# Fitting an antibody to a tail assembly chaperone

The surface this antibody covers on its target, a tail assembly chaperone, is mostly helical, with loop residues near the N-terminus adding to it. Small glycines and alanines lie among methionines and charged side chains. Both the structures and the binding effects described here are model predictions, so experiments might show something different.

Target: MPGIFYRRDMNPEEELRFYENLKRDLPGKERELKSMEQTMRGKKGAELDAIKRKAGTLAMEIGGMKNTIKAIKHKRGLK

Starting antibody Fv: VH: QVQLQQSGPRLVRPSQTLSLTCAISGDSVTSSLDYLSWIRQSPSRGLEWLGRTHIQPFGGNDYAVSVKSRITVNPDTSRNQFTLQLNSVTPEDTALYYCARERFDDDDGYVFYFDYWGQGTLVTVSS VL: QSALTQPASVSGSPGQSITISCTGTSSDVGLILFVNWYQQHPDKAPKVLLYEVSKRPSGVSSRFSGSKSGNTASLTISGLQAEDQADYHCSSLDSSNRPVFGGGTKLTVL

Predicted starting complex, target first:
Amino acid sequence: MPGIFYRRDMNPEEELRFYENLKRDLPGKERELKSMEQTMRGKKGAELDAIKRKAGTLAMEIGGMKNTIKAIKHKRGLK
Amino acid sequence: QVQLQQSGPRLVRPSQTLSLTCAISGDSVTSSLDYLSWIRQSPSRGLEWLGRTHIQPFGGNDYAVSVKSRITVNPDTSRNQFTLQLNSVTPEDTALYYCARERFDDDDGYVFYFDYWGQGTLVTVSS
Amino acid sequence: QSALTQPASVSGSPGQSITISCTGTSSDVGLILFVNWYQQHPDKAPKVLLYEVSKRPSGVSSRFSGSKSGNTASLTISGLQAEDQADYHCSSLDSSNRPVFGGGTKLTVL
């Protein structure tokens, strides 16, 4: 599934919960990506292409999560 | 260093598919978060981001809402070559098309900016 | 209608400092935190000048600096030179982390 998107209409309470969920979920997403990278090493052809597409989508989601975490930290003065 | 070289036809008729190719060469960063993007430029619309795909070793795409139903970026990943396909073009798709690498700053998070650009391809959509 | 608004044009004389603004037109969190600036001379691809508001890539003159205040990012060019005459584009990320560009600013050096 493509990543979780920040909605501009979140109130402050929703925004903080969203931020905490992103922080909680990010390490698992990063581990999943590394697992996909390892799995690619034994694959070729259409099977490799399918895994590559899934890994690419996950990588984009991870990047978006990291940027959203940084943006909310800055907006709210969080550590 | 990274070099992006574009190729493809300059004239496309309405209703046809616009196809452009971008080849990436040089000392590429193998970060899982680097992307290849397509961006176009016209006098009336300025710069418009169209879509991105992950550069090696992955695939996967993200597209601008305005073109999502018509666009495909096809990363032929073993060759570091990426093809933009834009279906059902109209004269409003006439523009200077660029590919560009989207780069990250890894020190304290990820920042998306375009550090290397192709030379540009002016595509005219006309009868 | 861009989420980022820039003045259409600005002008200055050699040696002066000028500032180009880039104002967010939505309430998206972080829109101004991720502002990048690109310089584009006629018939050339854009070239990144600044990223993440104020960070300067290697090889970019320190005459280019960036700042933000409220919902506006600013590019300042000090010691204006003739070769600075170009178009300047700001960009950032929307709420779905997709790139968006401002409308661009034509800088004329008088």
């Amino acid at each position: 599934m493509p990543g979780i998107f920040y909605r501009r209409d979140m109130n402050p309470e929703e925004e903080l919960r969203f931020y905490e969920n992103l922080k909680r979920d990010l390490p698992g997403k990063e581990r999943e990506l590394k697992s996909m990278e390892q799995t690619m090493r034994g694959k070729k052809g259409a099977e490799l292409d399918a895994i590559k597409r899934k890994a690419g989508t996950l990588a984009m989601e991870i990047g978006g999560m990291k940027n959203t975490i940084k943006a909310i930290k800055h907006k709210r003065g969080l550590k | 260093q990274v070099q992006l070289q574009q190729s493809g036809p300059r004239l496309v008729r309405p209703s046809q598919t616009l196809s452009l190719t971008c080849a990436i060469s040089g000392d590429s960063v193998t970060s899982s978060l680097d992307y290849l993007s397509w961006i176009r430029q016209s006098p009336s619309r300025g710069l418009e981001w169209l879509g991105r795909t992950h550069i090696q070793p992955f695939g996967g795409n993200d597209y601008a809402v305005s073109v999502k139903s018509r666009i495909t970026v096809n990363p032929d990943t073993s060759r570091n070559q990426f093809t933009l396909q834009l279906n059902s073009v109209t004269p409003e798709d006439t523009a200077l098309y660029y590919c560009a690498r989207e780069r990250f700053d890894d020190d304290d998070g990820y920042v998306f900016y375009f550090d290397y650009w192709g030379q540009g391809t002016l595509v005219t959509v006309s009868s | 209608q861009s989420a980022l608004t820039q003045p259409a044009s600005v002008s200055g004389s050699p040696g002066q400092s000028i500032t180009i603004s880039c104002t967010g037109t939505s309430s998206d969190v972080g829109l101004i935190l991720f502002v990048n600036w690109y310089q584009q001379h006629p018939d050339k691809a854009p070239k990144v000048l600044l990223y993440e508001v104020s960070k300067r890539p290697s090889g970019v003159s320190s005459r280019f600096s960036g700042s933000k205040s409220g919902n506006t990012a600013s590019l300042t060019i000090s010691g204006l030179q003739a070769e600075d005459q170009a178009d300047y584009h700001c960009s950032s990320l929307d709420s779905s982390n997709r790139p968006v560009f401002g409308g661009g600013t034509k800088l004329t050096v008088l």

Binder residues are marked VH or VL and numbered sequentially along each chain, rather than by an antibody scheme. Each variant is made from the working design, the best so far, and compared with it.

## 1. VH G60Y and VL L93R

VH Gly60 in CDR-H2 grazes target Arg53, Gly56, Thr57 and Met60, while VL Leu93 in CDR-L3 brushes target Asn67. Can larger side chains make more of these contacts?

The pair is predicted to weaken binding. No reliable pose emerges, and the effects of the two mutations cannot be separated here.

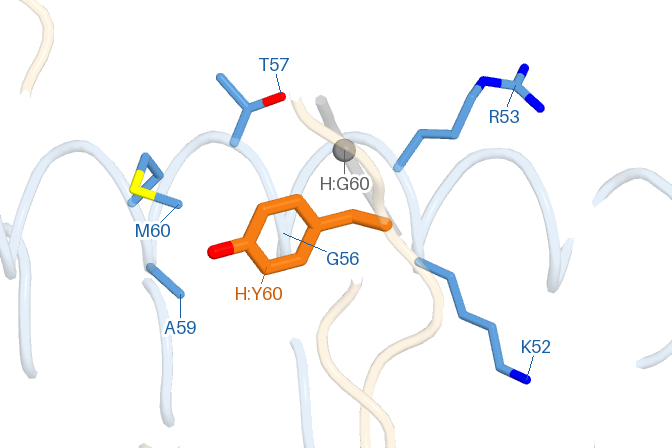
VH G60Y near target Arg53, Gly56, Thr57 and Met60, with the old side chain gray, the new one orange and target residues blue. Each close-up shows one of several predicted models, with close polar atoms joined by dashes; the discussion ignores those that don't recur across predictions.

## 2. VL D28K and VL N97Y

VL Asp28 in CDR-L1 just reaches target Arg8, and VL Asn97 in CDR-L3 skims target Gly64, Asn67 and Thr68. What do a charge reversal and an added ring do?

This variant ranks lower, and its placement is uncertain. Lysine might repel the target arginine, or tyrosine might crowd the helix.

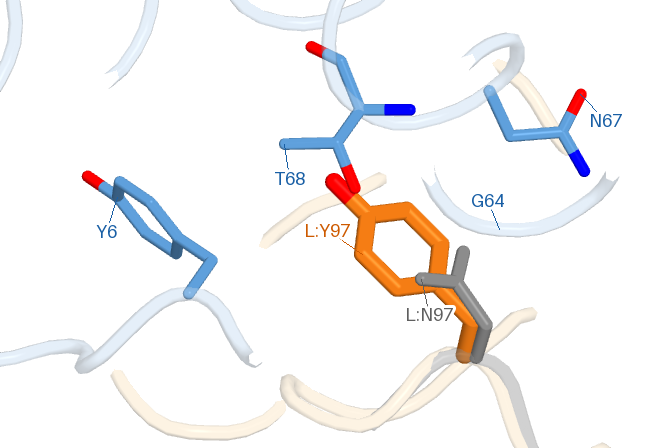
VL N97Y, overlaid on the earlier pose, with target Gly64, Asn67 and Thr68.

## 3. VH T53W and VL S96F

VH Thr53 in CDR-H2 lightly contacts target Met60, and VL Ser96 in CDR-L3 rests against target Phe5. Do these hydrophobic neighbors welcome aromatic partners?

Predicted binding is weaker. Either ring may lack room, but there is no dependable structure to check.

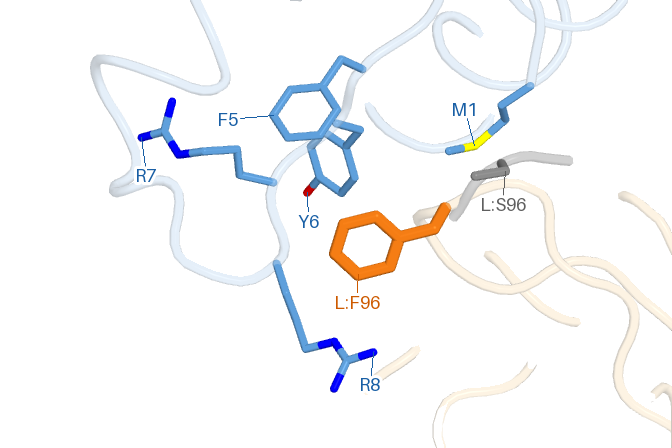
VL S96F with target Met1, Phe5 and Tyr6.

## 4. VL L93R

VL Leu93 has only its glancing contact with target Asn67. How does arginine fare there without a second mutation?

It is predicted to be deleterious, leaving the pose unresolved. A long, charged side chain may disturb the loop's packing. This could account for the result in variant 1, leaving VH G60Y unjudged.

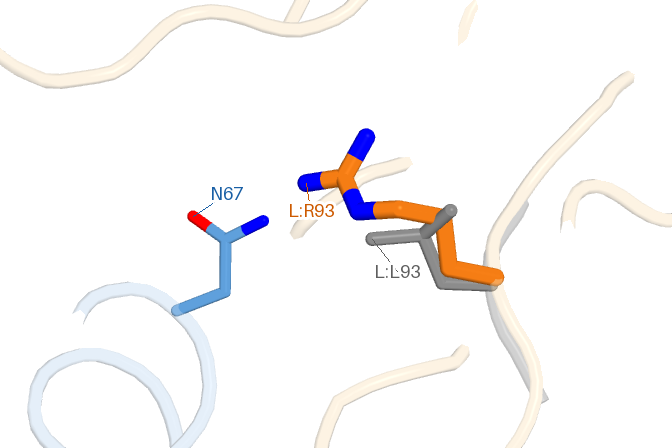
VL L93R, overlaid on the earlier pose, beside target Asn67.

## 5. VL F34D

VL Phe34 in CDR-L1 lies against target Asn67, Lys70 and Ala71. What happens when its ring becomes a short acid?

The mutation is predicted to be neutral and is not kept. Aspartate makes no lasting contact, and VH Tyr110 loses its backbone hydrogen bond to target Asn67. A new one from VL Ser26 to target Arg8 may partly compensate.

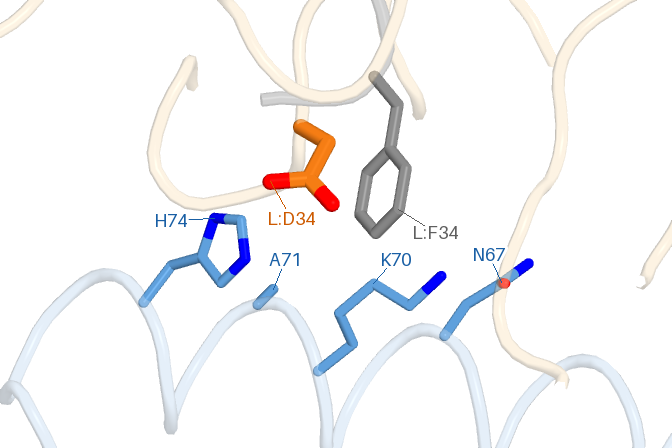
VL F34D with target Asn67, Lys70, Ala71 and His74.

## 6. VH G109E and VL F34H

VH Gly109 in CDR-H3 grazes target Lys70, which VL Phe34 also covers. What if the first becomes an acid and the second a polar ring?

The variant is predicted to bind more weakly, with no trustworthy pose. Since VL position 34 tolerates aspartate, suspicion leans toward the glycine replacement, although histidine is not tested alone.

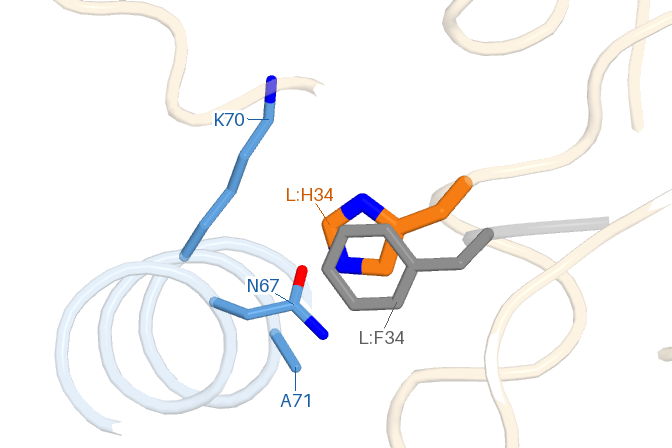
VL F34H with target Asn67, Lys70 and Ala71.

## 7. VH R52N and VH G59L

In CDR-H2, VH Arg52 leans on target Met60, and VH Gly59 forms backbone hydrogen bonds with target Lys52 and Gly56. How does the loop respond to shortening one residue and enlarging the other?

The pair ranks lower, and its contacts cannot be assigned. Leucine may obstruct the close backbone approach, while asparagine may fall short of the methionine.

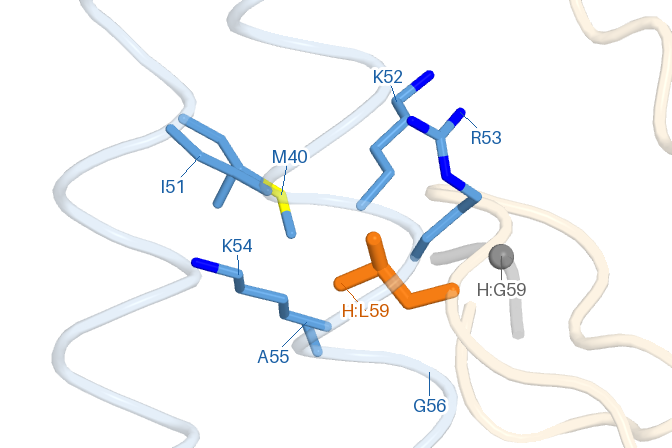
VH G59L, overlaid on the earlier pose, near target Lys52, Arg53 and Gly56.

## 8. VH R52Y

Methionine often pairs with aromatic rings. Can tyrosine stand in for VH Arg52 against target Met60?

The swap is predicted to weaken binding. Arginine's flexibility may suit this space better than a rigid ring, though without a settled pose that remains conjecture.

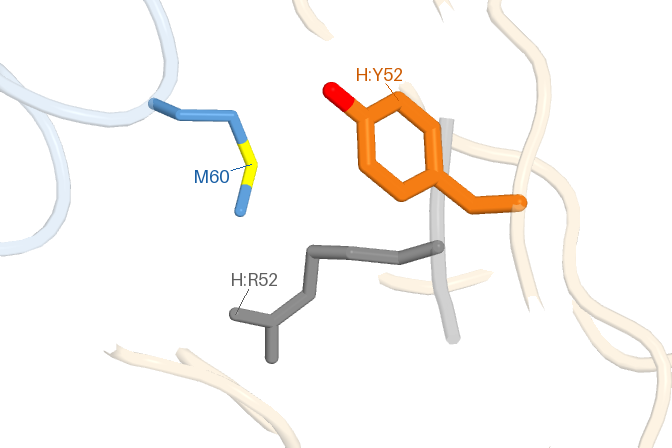
VH R52Y beside target Met60.

## 9. VL N97Y

VL Asn97 still skims target Gly64, Asn67 and Thr68. What does tyrosine do there by itself?

Predicted binding is weaker, and the docking is unclear. Both variants carrying this tyrosine rank lower, suggesting that a compact polar residue fits better.

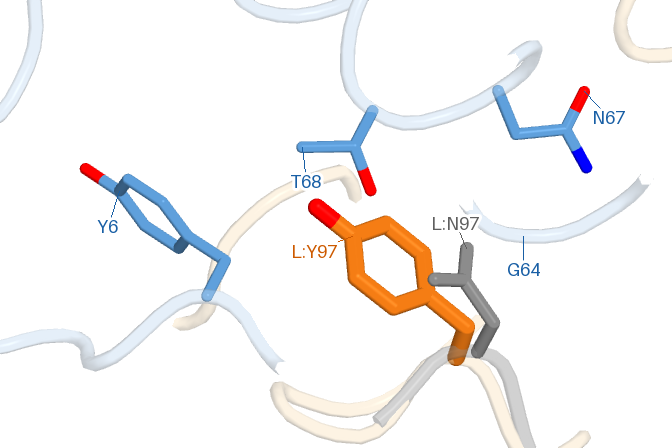
VL N97Y, overlaid on the earlier pose, with target Tyr6, Gly64, Asn67 and Thr68.

## 10. VH P57F

VH Pro57 in CDR-H2 only brushes target Met40 and Lys52. What follows when this backbone-constraining residue becomes phenylalanine?

The mutation is predicted to strengthen binding greatly, and this variant becomes the working design. The pose shifts so that VH Phe57 covers target Leu33, Glu37, Met40, Ala55, Gly56 and Ala59, the patch previously held by VH Phe58. The small residues there probably leave a hollow for a ring, with leucine and methionine as nonpolar walls.

VH Phe58 now meets target Asp49 and bonds to the backbone of target Lys52, while VH His54 reaches target Ala59. This arrangement apparently outweighs the loss of VH Tyr35 and VH Arg52 packing against target Met60, and of the bond from VH Tyr110 to target Asn67.

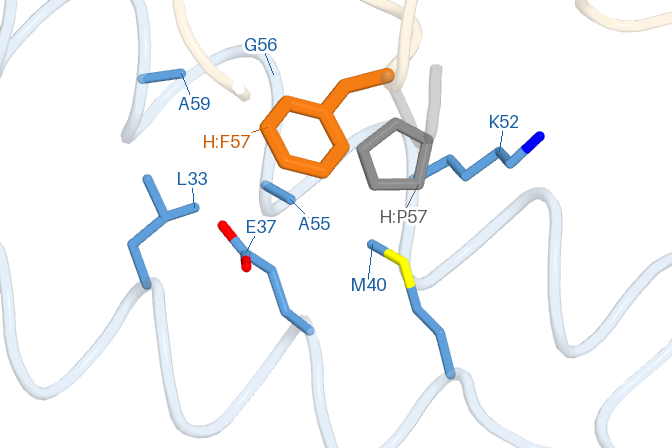
VH P57F, with the old binder overlaid on the new pose, among target Leu33, Glu37, Met40, Ala55, Gly56 and Ala59.

## 11. VH G59A

In the shifted pose, VH Gly59 merely grazes target Gly56. Does one added methyl group matter?

The variant ranks lower. Alanine does press against target Gly56, but VH His54 loses contact with target Met60. Even a small side chain may push the loop out of position.

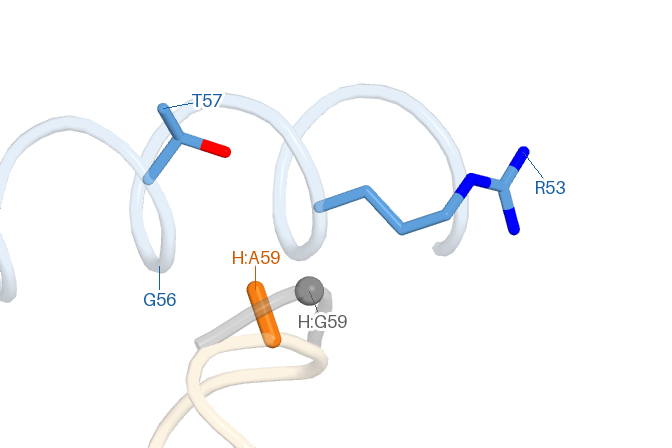
VH G59A with target Arg53, Gly56 and Thr57.

## 12. VH G60R and VH F104Y

VH Gly60 lightly touches target Gly56 and Met60, and VH Phe104 in CDR-H3 sits over target Gly63. What comes of adding an arginine and a hydroxyl?

Together they are predicted to be deleterious. The arginine meets target Met60, and the tyrosine contacts target Lys66 instead of Gly63. VH His54 loses target Gly56, and VL Leu33 loses target His74. These losses may outweigh the gains, but neither mutation can be singled out.

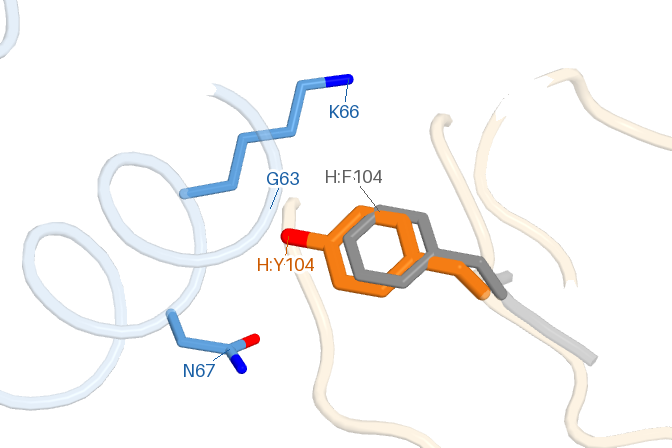
VH F104Y with target Gly63, Lys66 and Asn67.

## 13. VH F112Y

VH Phe112 in CDR-H3 just reaches target Asn67. Does a hydroxyl make a difference beside this polar residue?

Predicted binding is about the same, so phenylalanine stays. Tyrosine only skims target Gly63 and Asn67. Hydrogen bonds return from VH Tyr110 to target Asn67 and from VL Lys68 to target His74, perhaps offset by VH Asp106 approaching the like-charged target Glu30.

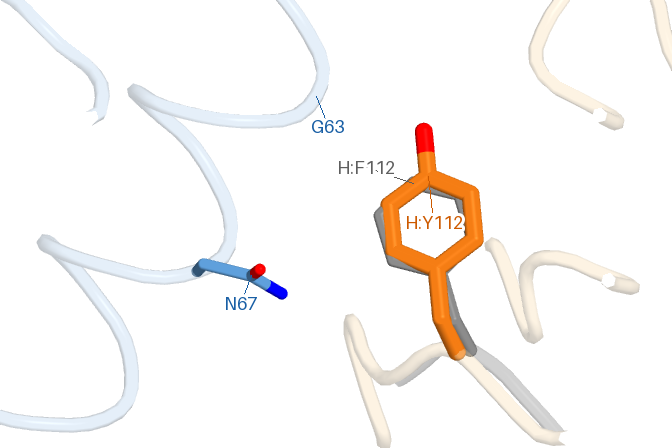
VH F112Y with target Gly63 and Asn67.

## 14. VH H54E and VL V29E

VH His54 in CDR-H2 contacts target Gly56, Ala59 and Met60, whereas VL Val29 in CDR-L1 now has no regular partner. How are two glutamates received?

The pair is predicted to be neutral and is not carried forward. VH Glu54 retains target Gly56 and Met60, and VL Glu29 stays unengaged. VH Tyr35 and VH Arg52 regain target Met60, the arginine also reaching target Met1, while VH Phe58 loses target Asp49 and Lys52. These changes may cancel.

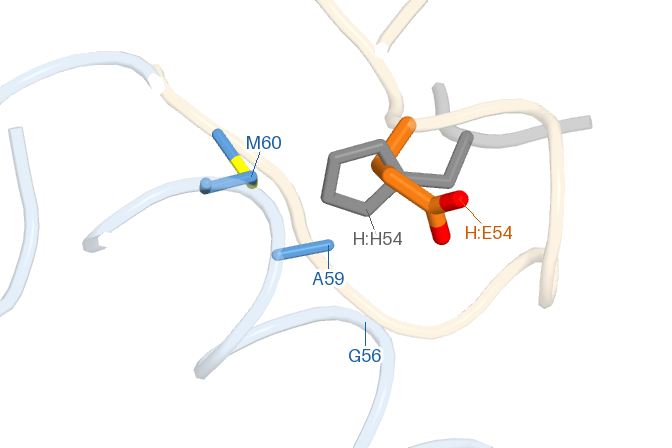
VH H54E with target Gly56, Ala59 and Met60.

## 15. VH F57Q

VH Phe57 covers the patch around target Leu33, Met40 and Ala55. Can glutamine serve there?

This variant is predicted to bind far more weakly, and no convincing pose remains. A flexible amide presumably cannot replace the ring's broad nonpolar face, consistent with phenylalanine's advantage over proline.

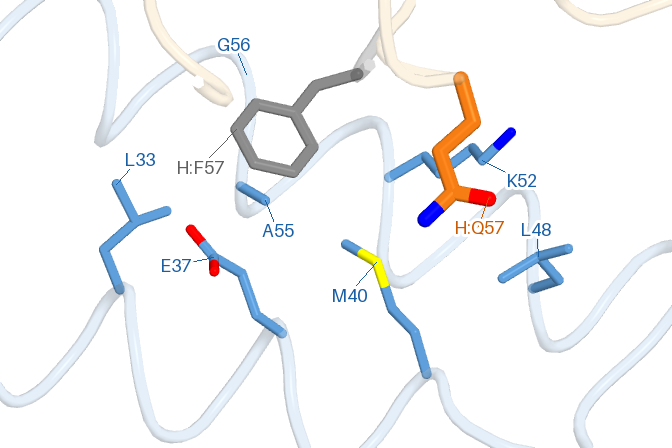
VH F57Q, overlaid on the earlier pose, with target Leu33, Glu37, Met40 and Ala55.

## 16. VL S95D

VL Ser95 in CDR-L3 has no persistent contact with the target. What does a negative charge bring?

Predicted binding is essentially unchanged, and serine stays. Aspartate rests against target Arg8 and forms a salt bridge with it, but the attraction may only repay the cost of drawing both charges away from water.

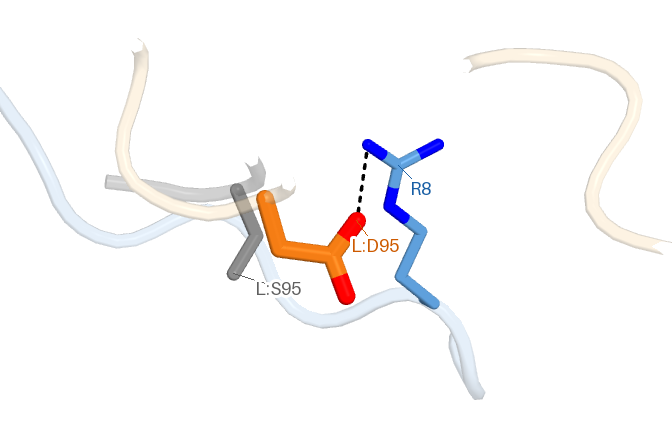
VL S95D beside target Arg8.

## 17. VH F58R and VL L33S

VH Phe58 lies along target Asp49, Lys52 and Arg53, with a backbone bond to the lysine. VL Leu33 in CDR-L1 contacts target Ala71 and His74. Do polar replacements suit these places?

The variant ranks lower. Arginine forms a salt bridge with target Asp49 and preserves the other contacts, while serine keeps only target His74. Lost nonpolar packing, or a positive charge beside two basic target residues, could be responsible.

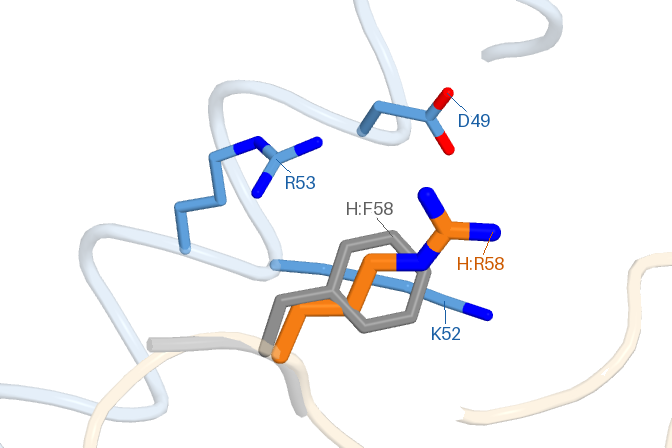
VH F58R with target Asp49, Lys52 and Arg53.

## 18. VH Q56K and VL I32W

VH Gln56 in CDR-H2 brushes target Lys52, and VL Ile32 in CDR-L1 makes no consistent contact. What do a positive charge and a large ring do here?

The variant is predicted to bind far more tightly and becomes the working design. In a shifted pose, VH Lys56 forms a salt bridge with target Glu37, and VL Trp32 lies against target Tyr6. VH Tyr35 regains target Met60, VH Asp62 meets target Pro2, and VL Ser95 bonds backbone to backbone with target Tyr6.

Meanwhile, VH His54 releases target Met60, and VH Phe58 loses target Asp49 and its bond to target Lys52. Holding both the helices and the N-terminal loop may explain the gain, but the credit belongs to the pair.

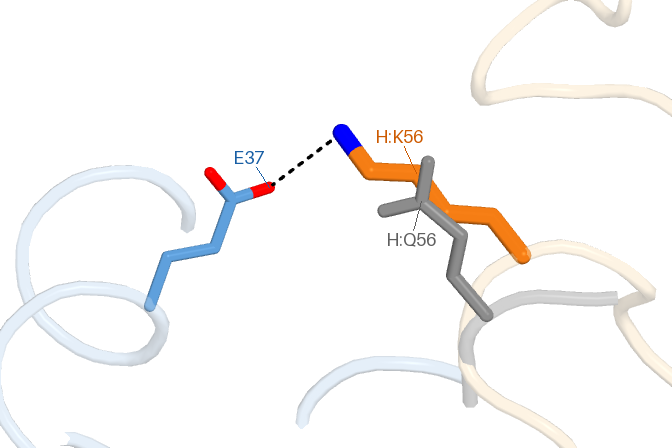
VH Q56K beside target Glu37.

## What this target wants from a binder

The best design carries VH Q56K, VH P57F and VL I32W. It ranks far higher than the start, and its interface is predicted with confidence.

Final design: VH: QVQLQQSGPRLVRPSQTLSLTCAISGDSVTSSLDYLSWIRQSPSRGLEWLGRTHIKFFGGNDYAVSVKSRITVNPDTSRNQFTLQLNSVTPEDTALYYCARERFDDDDGYVFYFDYWGQGTLVTVSS VL: QSALTQPASVSGSPGQSITISCTGTSSDVGLWLFVNWYQQHPDKAPKVLLYEVSKRPSGVSSRFSGSKSGNTASLTISGLQAEDQADYHCSSLDSSNRPVFGGGTKLTVL

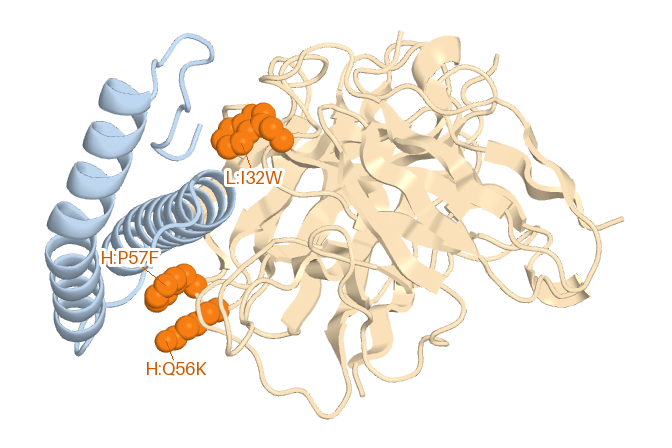
The whole final complex, with the target pale blue, the binder pale orange and the side chains changed by VH Q56K, VH P57F and VL I32W as orange spheres.

The predictions most clearly favor phenylalanine at VH 57, covering the patch around target Leu33, Met40, Ala55 and Ala59. They also favor, as a pair, lysine at VH 56 facing target Glu37 and tryptophan at VL 32 against target Tyr6.

Around these, VH Tyr35 and VH Arg52 cover target Met60, the rings of VH Phe104 and VH Phe112 sit over target Gly63, and the compact VL Asn97 hydrogen-bonds to target Asn67 and Thr68.

The predictions disfavor glutamine at VH 57, replacing glycine at VH 59, tyrosine at VH 52 or VL 97, and arginine at VL 93. Bulk at VH 60 is also suspect, though tested only in pairs. An added salt bridge alone need not improve predicted binding, so the preferred design combines its charges with well-seated rings and stays small where the backbones come close.